A serine flanked by an aspartate and a leucine is the signature residue of this target, a carrier domain-containing protein from Streptomyces. In carrier domains, this serine typically bears the phosphopantetheine arm that ferries biosynthetic intermediates.

The target's sequence is: MYETIKVFFAGQLAIPEEELTPDAHLTDIGIDSLALVELALVLEADYGIPVDDDGLKAARTLSELAAVAQKLTARQPVEAATAGINAG

The binder is an antibody Fv, which starts as: VH: QVQLVQSGAEVKKPGSSVKVSCKASGGSFKYYTVSWVRQAPGQGLEWMGGIIPFVDITNYAQKFQGRVTITADESTSTAYMELSSLRSEDTAVYYCARMGHFRRSLGTYHVYAIDIWGQGTTVTVSS VL: QSALTQPASVSASPGQSITISCTGTSSNIGAYDAVSWYQQHPGKAPKLLIFDVSERPSGVSHRFSGSKSGNTASLTISGLQAEDEADYYCASLADRISLVFGTGTKVTVL

Predicted structure:
């Protein structure tokens, strides 16, 4: 999830990848509330992950944002799909 | 099938205010920009402003800055546009409209256009 | 924020093709590939015809096509039919959430 979000912001907002560190504060690297809305729509439309609470708005760092997104992924029905790739 | 249903026609006196409602049904509301667009009789479409309910971000066209207030209520999936200090030239049909997101074939880039329009609300300002 | 420039009216006979121009600036049409076109019949709300410069939503006739060159977008209606008599508006993003509309074109089918 962290890498998905990192790639999205690097591509969509042209943020240098070196600025997209886990501890980076979102506002310091140019990730505003509109960028979070765009992420929510991409998560829902492209990855099937509904953003149905205010958790994304509460995140202050990239790692916090990724943690919220990961938690939303865990709410989806999960088959044994984790067995083949779950090193991670 | 997303629909936008607006409140009914209004007749107002100069100097008063009007508040038009726009209720969304049948789909996602809070992540989409809801725009307000007006059309005076015999005239073209004019963008007034918009709101993204999820993050409560509003933006207004400069012409309406200071007279228009756009709000949203996520619990009822309803957006509102209030126009104050009404003048006769504010006589128009007022539309709410949802900005759609469209997936491009070349990646995750999304392009915005209005995909859903409300039926319009006629506001008549006369003395 | 100036409106995008469209011709005031265009007319043609059934079966002919017409093209409606929409001229903006490097700040809107030139900056974004986010041009859309709307059809409006009298007394009705507008309807989306074209998005992303040239894409048609489901249910829109292949007779409608769009293109863009520099700061000018174009809508072409081929095989003109009586039901195409309407007002047509272009729109472009002016920033991430704001739109600017064209002045509108009245299409008359002779």
């Amino acid at each position: 999830m962290y890498e998905t979000i990192k790639v999205f912001f690097a591509g969509q907002l042209a943020i240098p990848e070196e600025e997209l560190t886990p501890d980076a504060h979102l506002t310091d690297i140019g990730i505003d509330s509109l960028a979070l809305v765009e992420l929510a729509l991409v998560l829902e439309a492209d990855y099937g992950i509904p953003v149905d609470d205010d958790g994304l708005k509460a995140a202050r760092t990239l790692s916090e944002l990724a943690a919220v997104a990961q938690k939303l992924t865990a709410r989806q029905p999960v088959e044994a799909a984790t067995a083949g790739i779950n090193a991670g | 099938q997303v629909q936008l249903v607006q409140s009914g026609a209004e007749v107002k006196k100069p100097g008063s205010s009007v508040k038009v409602s726009c209720k969304a049904s049948g789909g996602s509301f809070k992540y989409y920009t809801v725009s307000w667009v007006r059309q005076a009789p015999g005239q073209g479409l004019e963008w007034m402003g918009g709101i993204i309910p999820f993050v409560d971000i509003t933006n207004y066209a400069q012409k309406f800055q200071g007279r228009v207030t756009i709000t949203a209520d996520e619990s009822t999936s309803t957006a509102y546009m209030e126009l104050s200090s009404l003048r006769s030239e504010d006589t128009a049909v007022y539309y709410c409209a949802r900005m759609g997101h469209f997936r491009r074939s070349l990646g995750t880039y999304h392009v915005y256009a209005i995909d859903i329009w409300g039926q319009g609300t006629t506001v008549t300002v006369s003395s | 924020q100036s409106a995008l420039t469209q011709p005031a009216s265009v007319s043609a006979s059934p079966g002919q093709s017409i093209t409606i121009s929409c001229t903006g600036t490097s700040s809107n049409i030139g900056a974004y590939d986010a041009v859309s076109w709307y059809q409006q019949h009298p007394g009705k709300a507008p309807k989306l015809l074209i998005f992303d410069v040239s894409e048609r939503p489901s249910g829109v006739s292949h007779r409608f096509s769009g293109s863009k060159s520099g700061n000018t977008a174009s809508l072409t209606i081929s095989g003109l039919q009586a039901e195409d008599e309407a007002d047509y508006y272009c729109a472009s993003l002016a920033d991430r959430i704001s739109l600017v509309f064209g002045t509108g074109t009245k299409v008359t089918v002779l």

The serine is Ser33, at the start of a helix that mixes hydrophobic and acidic residues. Target residues carry no prefix, while H: and L: mark the antibody's heavy and light chains, each numbered sequentially. Every structure and change in binding here is computed; none is measured. Each candidate is made from the parent sequence, the best design so far. At first that is the starting antibody, which cannot be placed reliably on the target.

What happens on changing H:phenylalanine 54 to tyrosine and L:arginine 96 to tyrosine? Predicted binding is reduced. The substitutions add a hydroxyl in CDR-H2 and remove a positive charge from CDR-L3, but neither antibody docks convincingly, so contacts cannot explain the result.

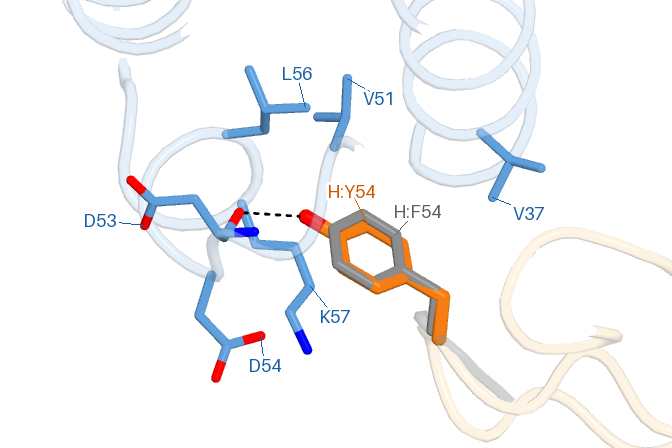
H:phenylalanine 54 to tyrosine, with the old side chain gray, the new one orange, and target residues including Val37, Asp54 and Lys57 blue. Each close-up shows one of several predicted models, with close polar atoms joined by dashes; the description keeps to bonds found in a majority of the models.

How about H:lysine 30 to tyrosine with L:isoleucine 97 to leucine? This candidate is a poorer predicted binder. CDR-H1 trades a charge for a ring and CDR-L3 reshapes a hydrophobic side chain, with still no dependable interface to interpret.

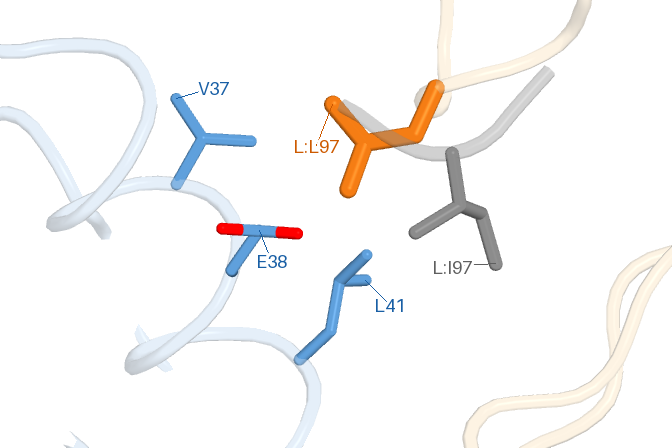
L:isoleucine 97 to leucine with Val37, Glu38 and Leu41, the parent overlaid on the candidate's pose.

What comes of H:tyrosine 32 to lysine plus H:isoleucine 52 to serine? The predicted effect is negative. CDR-H1 and CDR-H2 both become more polar, but with the antibody's placement still uncertain, the cause stays open.

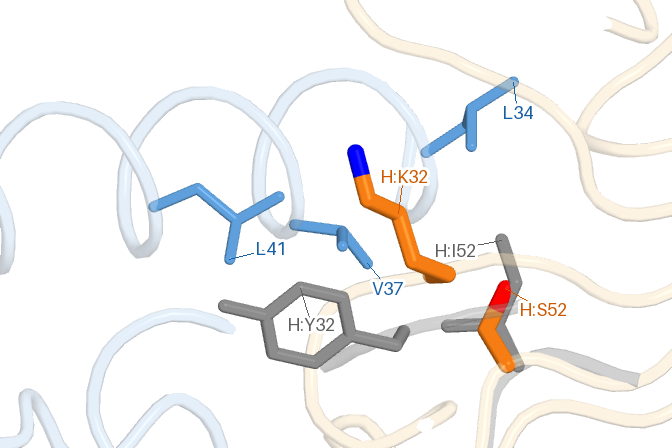
H:tyrosine 32 to lysine and H:isoleucine 52 to serine, with Leu34, Val37 and Leu41.

How does H:tyrosine 32 to histidine fare alongside H:histidine 101 to phenylalanine? Predicted binding is greatly improved, and this becomes the parent sequence. A defined pose emerges, in which H:His32 rests against Leu41 and H:Phe101, in CDR-H3, nestles among Phe8, Gln12, Glu38, Leu41 and Val42. A nonpolar ring plausibly suits this largely hydrophobic patch better than a polar histidine, although the two substitutions share the credit.

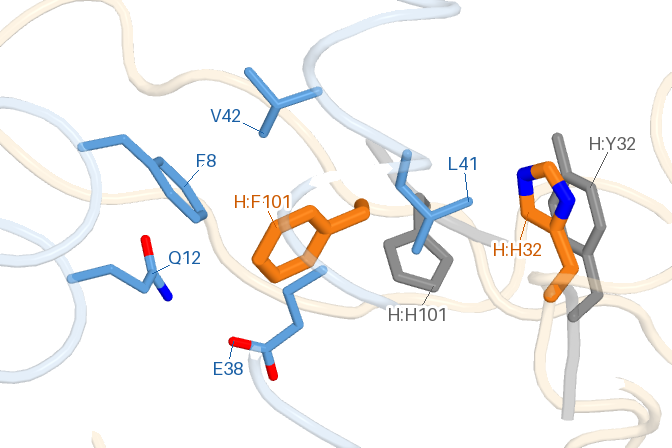
H:histidine 101 to phenylalanine and H:tyrosine 32 to histidine, with Phe8, Leu41 and Val42.

Within CDR-H3, what follows from H:tyrosine 109 to histidine and H:tyrosine 112 to phenylalanine? The pair is predicted to be strongly deleterious. In the parent, H:Tyr109 leans on Gln12, while H:Tyr112 lies against Glu38 and hydrogen-bonds to it. The candidate has no reliable pose. Phenylalanine lacks the hydroxyl for that bond, a possible cause that this pairing cannot isolate.

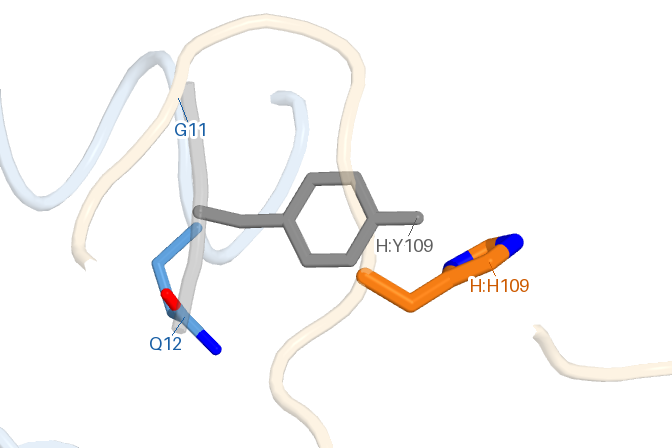
H:tyrosine 109 to histidine with Gly11 and Gln12, overlaid on the parent's pose.

What of H:isoleucine 52 to valine with H:tyrosine 109 to asparagine? The predicted effect is positive, and both are carried forward. H:Val52 keeps the contact with Val37, whereas H:Asn109 only grazes Gly11 and Gln12 in place of tyrosine's closer fit to Gln12. H:Phe54 now reaches Val37 too, so the smaller side chains may let the loops settle more snugly.

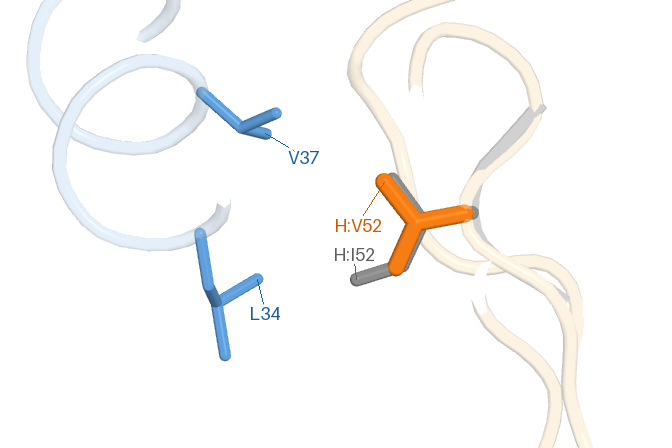
H:isoleucine 52 to valine, with Leu34 and Val37.

What is the effect of H:threonine 58 to isoleucine and H:histidine 110 to tyrosine? Predicted binding is essentially unchanged, and the parent sequence stays. Neither residue at H:58 in CDR-H2 steadily touches the target. Like the histidine, H:Tyr110 in CDR-H3 meets Val42 and hydrogen-bonds to Asp46 and, through its backbone, Gln12. It adds packing against Phe8 and Asp46, perhaps offset by H:Phe54 losing touch with Asp54.

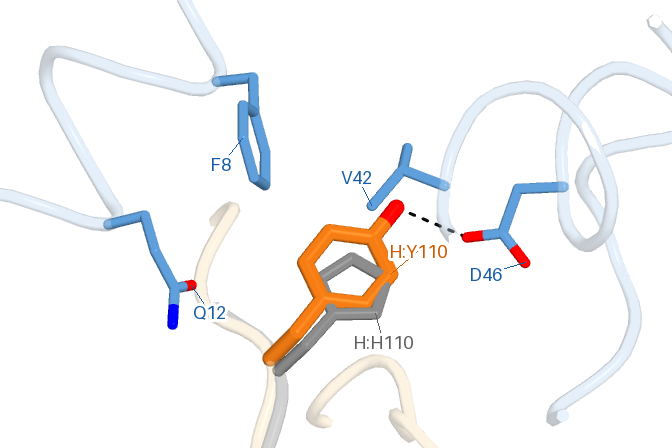
H:histidine 110 to tyrosine, with Phe8, Gln12, Val42 and Asp46.

Where do H:serine 28 to threonine and H:arginine 103 to aspartate lead? They are predicted to diminish binding sharply. The antibody adopts a different pose, and the hydrogen bond from H:Ser28 in CDR-H1 to Glu44 disappears. In CDR-H3, H:Arg103 skims Asp46, while its replacement skims Lys57. Reversing a charge beside an acidic surface could be responsible, as could the lost bond.

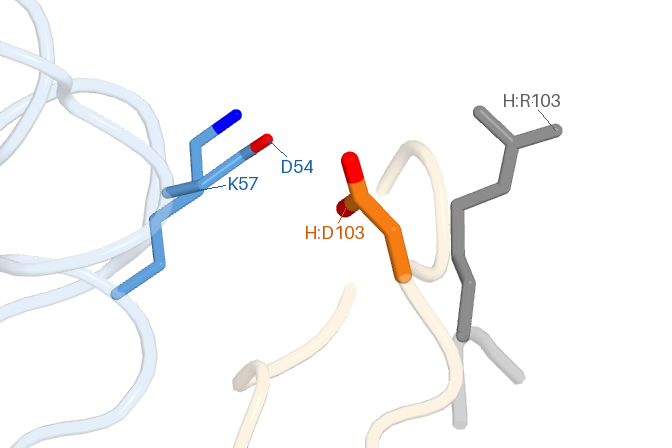
H:arginine 103 to aspartate with Asp54 and Lys57, the parent overlaid on the candidate's pose.

How do H:valine 55 to aspartate and H:phenylalanine 101 to isoleucine perform? The result is a poorer predicted binder. In CDR-H2, H:Asp55 exchanges valine's packing against Ser33 and Val37 for a hydrogen bond to Ser33 and a salt bridge with Lys57. H:Ile101 retains only Leu41 from the patch that the ring covers. The new polar contacts apparently fail to repay the lost packing.

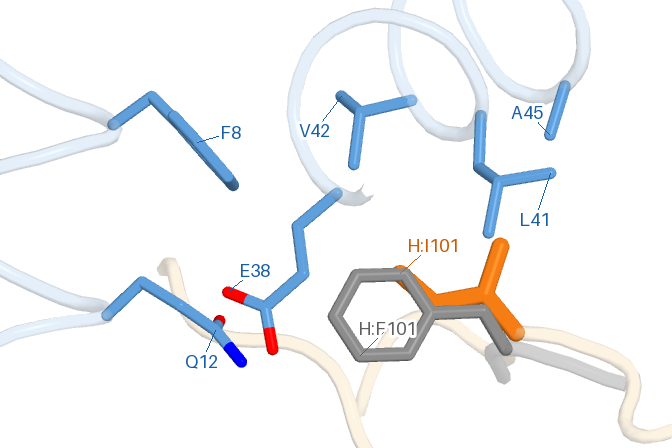
H:phenylalanine 101 to isoleucine, with Phe8, Glu38, Leu41 and Val42.

What if the substitutions are H:valine 52 to isoleucine and H:phenylalanine 102 to leucine? Predicted binding is greatly reduced, and the pose becomes uncertain. In the parent, H:Val52 touches Val37 and H:Phe102 has no lasting target contact. Since an earlier parent docks with H:Ile52, suspicion falls on H:102, whose ring may support the shape of CDR-H3.

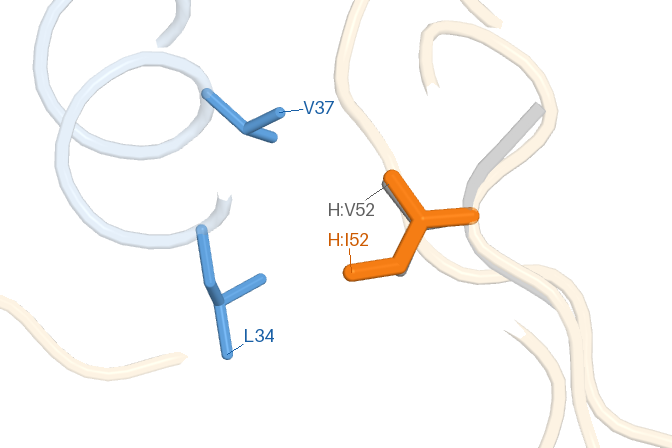
H:valine 52 to isoleucine with Leu34 and Val37, overlaid on the parent's pose.

What about H:phenylalanine 101 to glycine and H:asparagine 109 to serine? The predicted effect is strongly negative, with no trustworthy pose left. Glycine removes the ring lying across Phe8, Leu41 and Val42 and makes the loop more flexible. That seems likelier to matter than altering the faint touch of H:Asn109 on Gly11 and Gln12, though both change together.

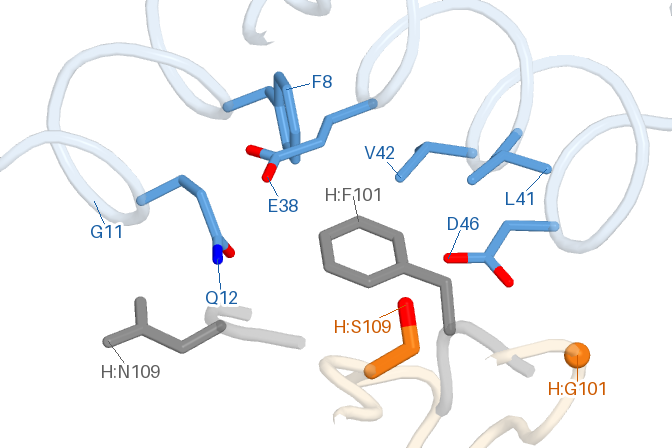
H:phenylalanine 101 to glycine and H:asparagine 109 to serine with Phe8, Gln12 and Leu41, overlaid on the parent's pose.

What results from H:arginine 103 to serine, H:histidine 110 to tyrosine and L:arginine 96 to isoleucine? This is a far poorer predicted binder, without a settled pose. The parent's L:Arg96 forms a salt bridge with Asp32 and rests on Leu34, while H:Arg103 brushes Asp46. H:Tyr110 preserves histidine's contacts in an earlier candidate, so removing the arginines from beside these acids is the likelier cause.

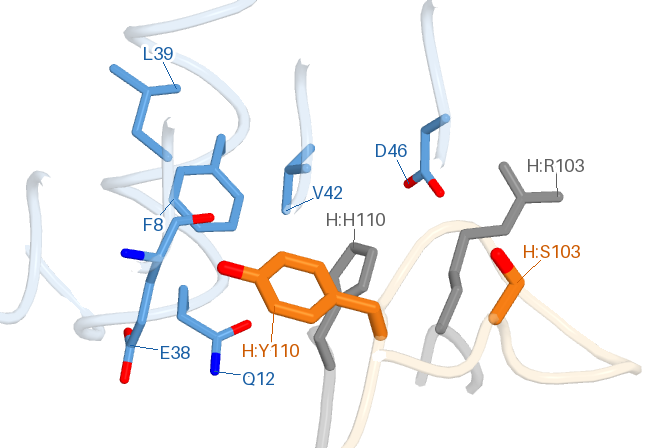
H:histidine 110 to tyrosine and H:arginine 103 to serine with Phe8, Val42 and Asp46, overlaid on the parent's pose.

How does a candidate with H:tyrosine 31 to phenylalanine, H:threonine 58 to isoleucine and H:histidine 110 to tyrosine compare? The trio is predicted to boost binding, and all three enter the parent sequence. The latter two are neutral together on the same parent, which points to H:Phe31 in CDR-H1, at least in this combination. It gives up tyrosine's hydrogen bond to the Val51 backbone, keeps the packing against Val37, Ala40, Leu41 and Val51, and adds Glu44. Burying a hydroxyl in this mostly nonpolar spot may cost more than its bond returns. H:Tyr110 again reaches Phe8, and H:Ile58 makes no steady contact.

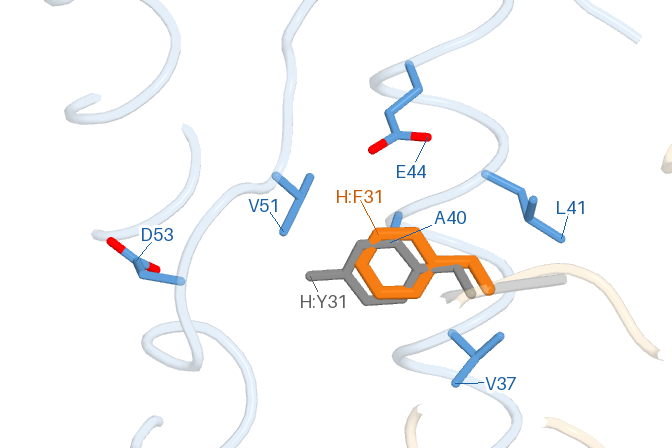
H:tyrosine 31 to phenylalanine, with Val37, Ala40, Leu41, Glu44 and Val51.

What do H:glycine 100 to tyrosine, H:tyrosine 110 to glutamate and L:arginine 96 to isoleucine do? They are predicted to be highly deleterious, and the docking becomes unreliable. Glutamate would bring a negative charge to where H:Tyr110 meets Asp46, and isoleucine cannot bridge to Asp32. H:Gly100 has no steady target contact, but a bulky replacement might distort CDR-H3.

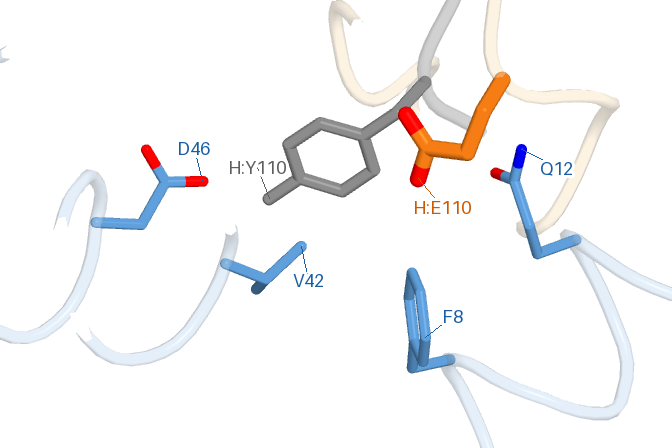
H:tyrosine 110 to glutamate with Phe8, Val42 and Asp46, overlaid on the parent's pose.

And H:phenylalanine 31 to glycine, H:glycine 100 to lysine and H:phenylalanine 101 to tyrosine? Predicted binding is severely reduced, and no clear pose survives. Both parental rings press on Leu41 and its neighbors. One is deleted and the other gains a hydroxyl, with a new charge next door, so disrupted hydrophobic packing is a reasonable guess.

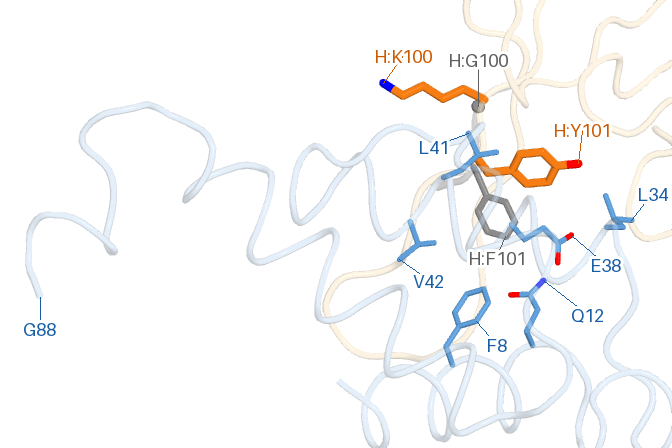
H:phenylalanine 101 to tyrosine and H:glycine 100 to lysine, with Phe8, Glu38, Leu41 and Val42.

What happens with H:arginine 98 to alanine and L:arginine 96 to asparagine? The candidate is a much poorer predicted binder and cannot be placed with confidence. Short, neutral asparagine cannot reproduce the salt bridge to Asp32. H:Arg98 makes no persistent target contact, but at the base of CDR-H3 it may brace the loop.

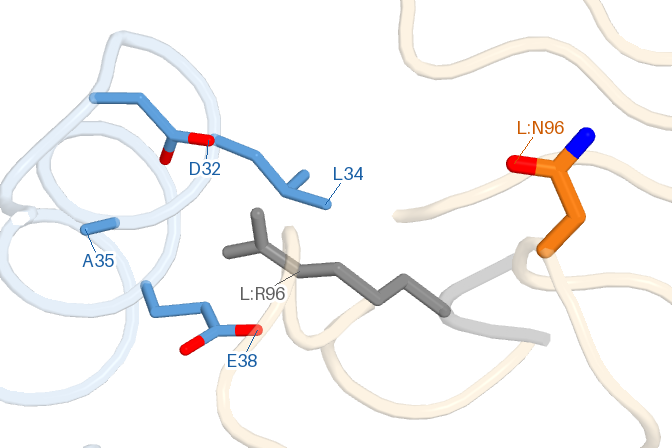
L:arginine 96 to asparagine with Asp32 and Leu34, overlaid on the parent's pose.

How about H:isoleucine 57 to phenylalanine with L:arginine 96 to isoleucine? These are predicted to diminish binding greatly. L:Ile96 loses the Asp32 salt bridge and only grazes Leu34, while H:Phe57 in CDR-H2 loses isoleucine's light touch on Ser33 and Leu34. The pose shifts, giving H:Lys30 a salt bridge with Asp52 but undoing the packing of H:Phe31 against Glu44, H:Phe54 against Asp54 and H:Tyr110 against Asp46. The arginine may help hold the whole antibody in register.

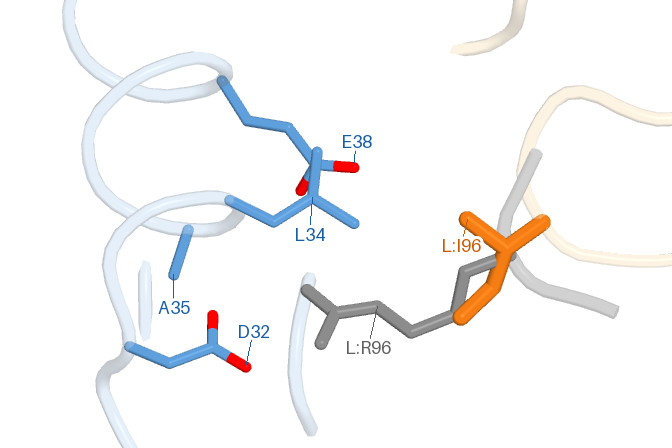
L:arginine 96 to isoleucine, with Asp32, Leu34, Ala35 and Glu38.

What comes of H:tyrosine 110 to valine and L:arginine 96 to glutamate? The predicted effect is large and negative, leaving no dependable pose. Valine is probably too short to span Phe8, Val42 and Asp46 as tyrosine does, and glutamate would face Asp32 with a like charge.

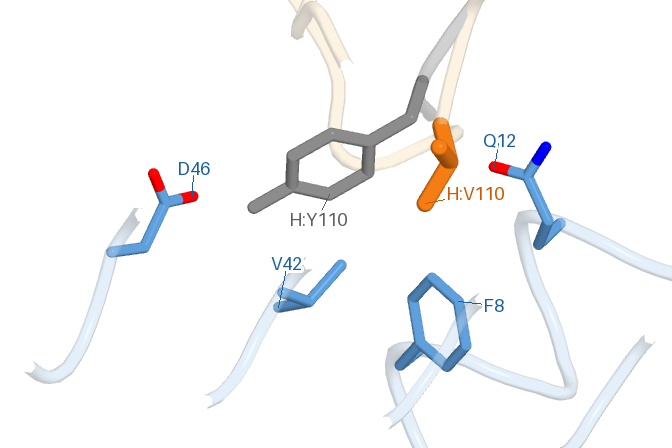
H:tyrosine 110 to valine with Phe8, Val42 and Asp46, overlaid on the parent's pose.

The best design overall carries H:Phe31, H:His32, H:Val52, H:Ile58, H:Phe101, H:Asn109 and H:Tyr110, with the light chain unchanged. It is a far better predicted binder than the start, and its interface is modelled with moderate confidence.

Its sequence is: VH: QVQLVQSGAEVKKPGSSVKVSCKASGGSFKFHTVSWVRQAPGQGLEWMGGIVPFVDIINYAQKFQGRVTITADESTSTAYMELSSLRSEDTAVYYCARMGFFRRSLGTNYVYAIDIWGQGTTVTVSS VL: QSALTQPASVSASPGQSITISCTGTSSNIGAYDAVSWYQQHPGKAPKLLIFDVSERPSGVSHRFSGSKSGNTASLTISGLQAEDEADYYCASLADRISLVFGTGTKVTVL

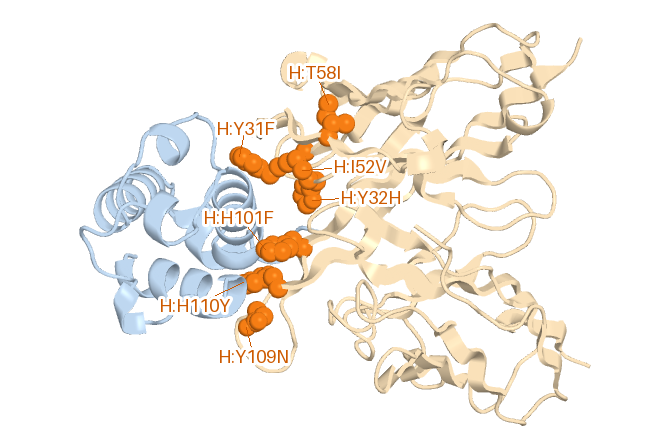
The whole final complex, with the target pale blue, the binder pale orange and the side chains that differ from the start as orange spheres.

The predictions favor a binder that covers the hydrophobic face of the helix running from Ser33. Phenylalanine is the preferred side chain at H:31, over Val37, Ala40, Leu41 and Val51, and at H:101, over Phe8, Leu41 and Val42. H:His32 joins them at Leu41, nonpolar H:Val52, H:Phe54 and H:Val55 surround Val37, and L:Ile97 covers Leu34.

Around that core, they favor partners for the target's acids: arginine at L:96 for Asp32, hydroxyls from H:Ser28 for Glu44 and H:Tyr112 for Glu38, and a hydrogen-bonding ring, tyrosine or histidine, at H:110 for Asp46.

They disfavor shrinking the central rings, adding acidic residues to the binding loops, and replacing L:Arg96. Possible loop supports such as H:Arg98, H:Gly100 and H:Phe102 also look best left alone. Since the substitutions come in groups, these preferences are inferences, but together they describe a nonpolar, aromatic center edged with hydrogen-bond donors and a well-placed positive charge.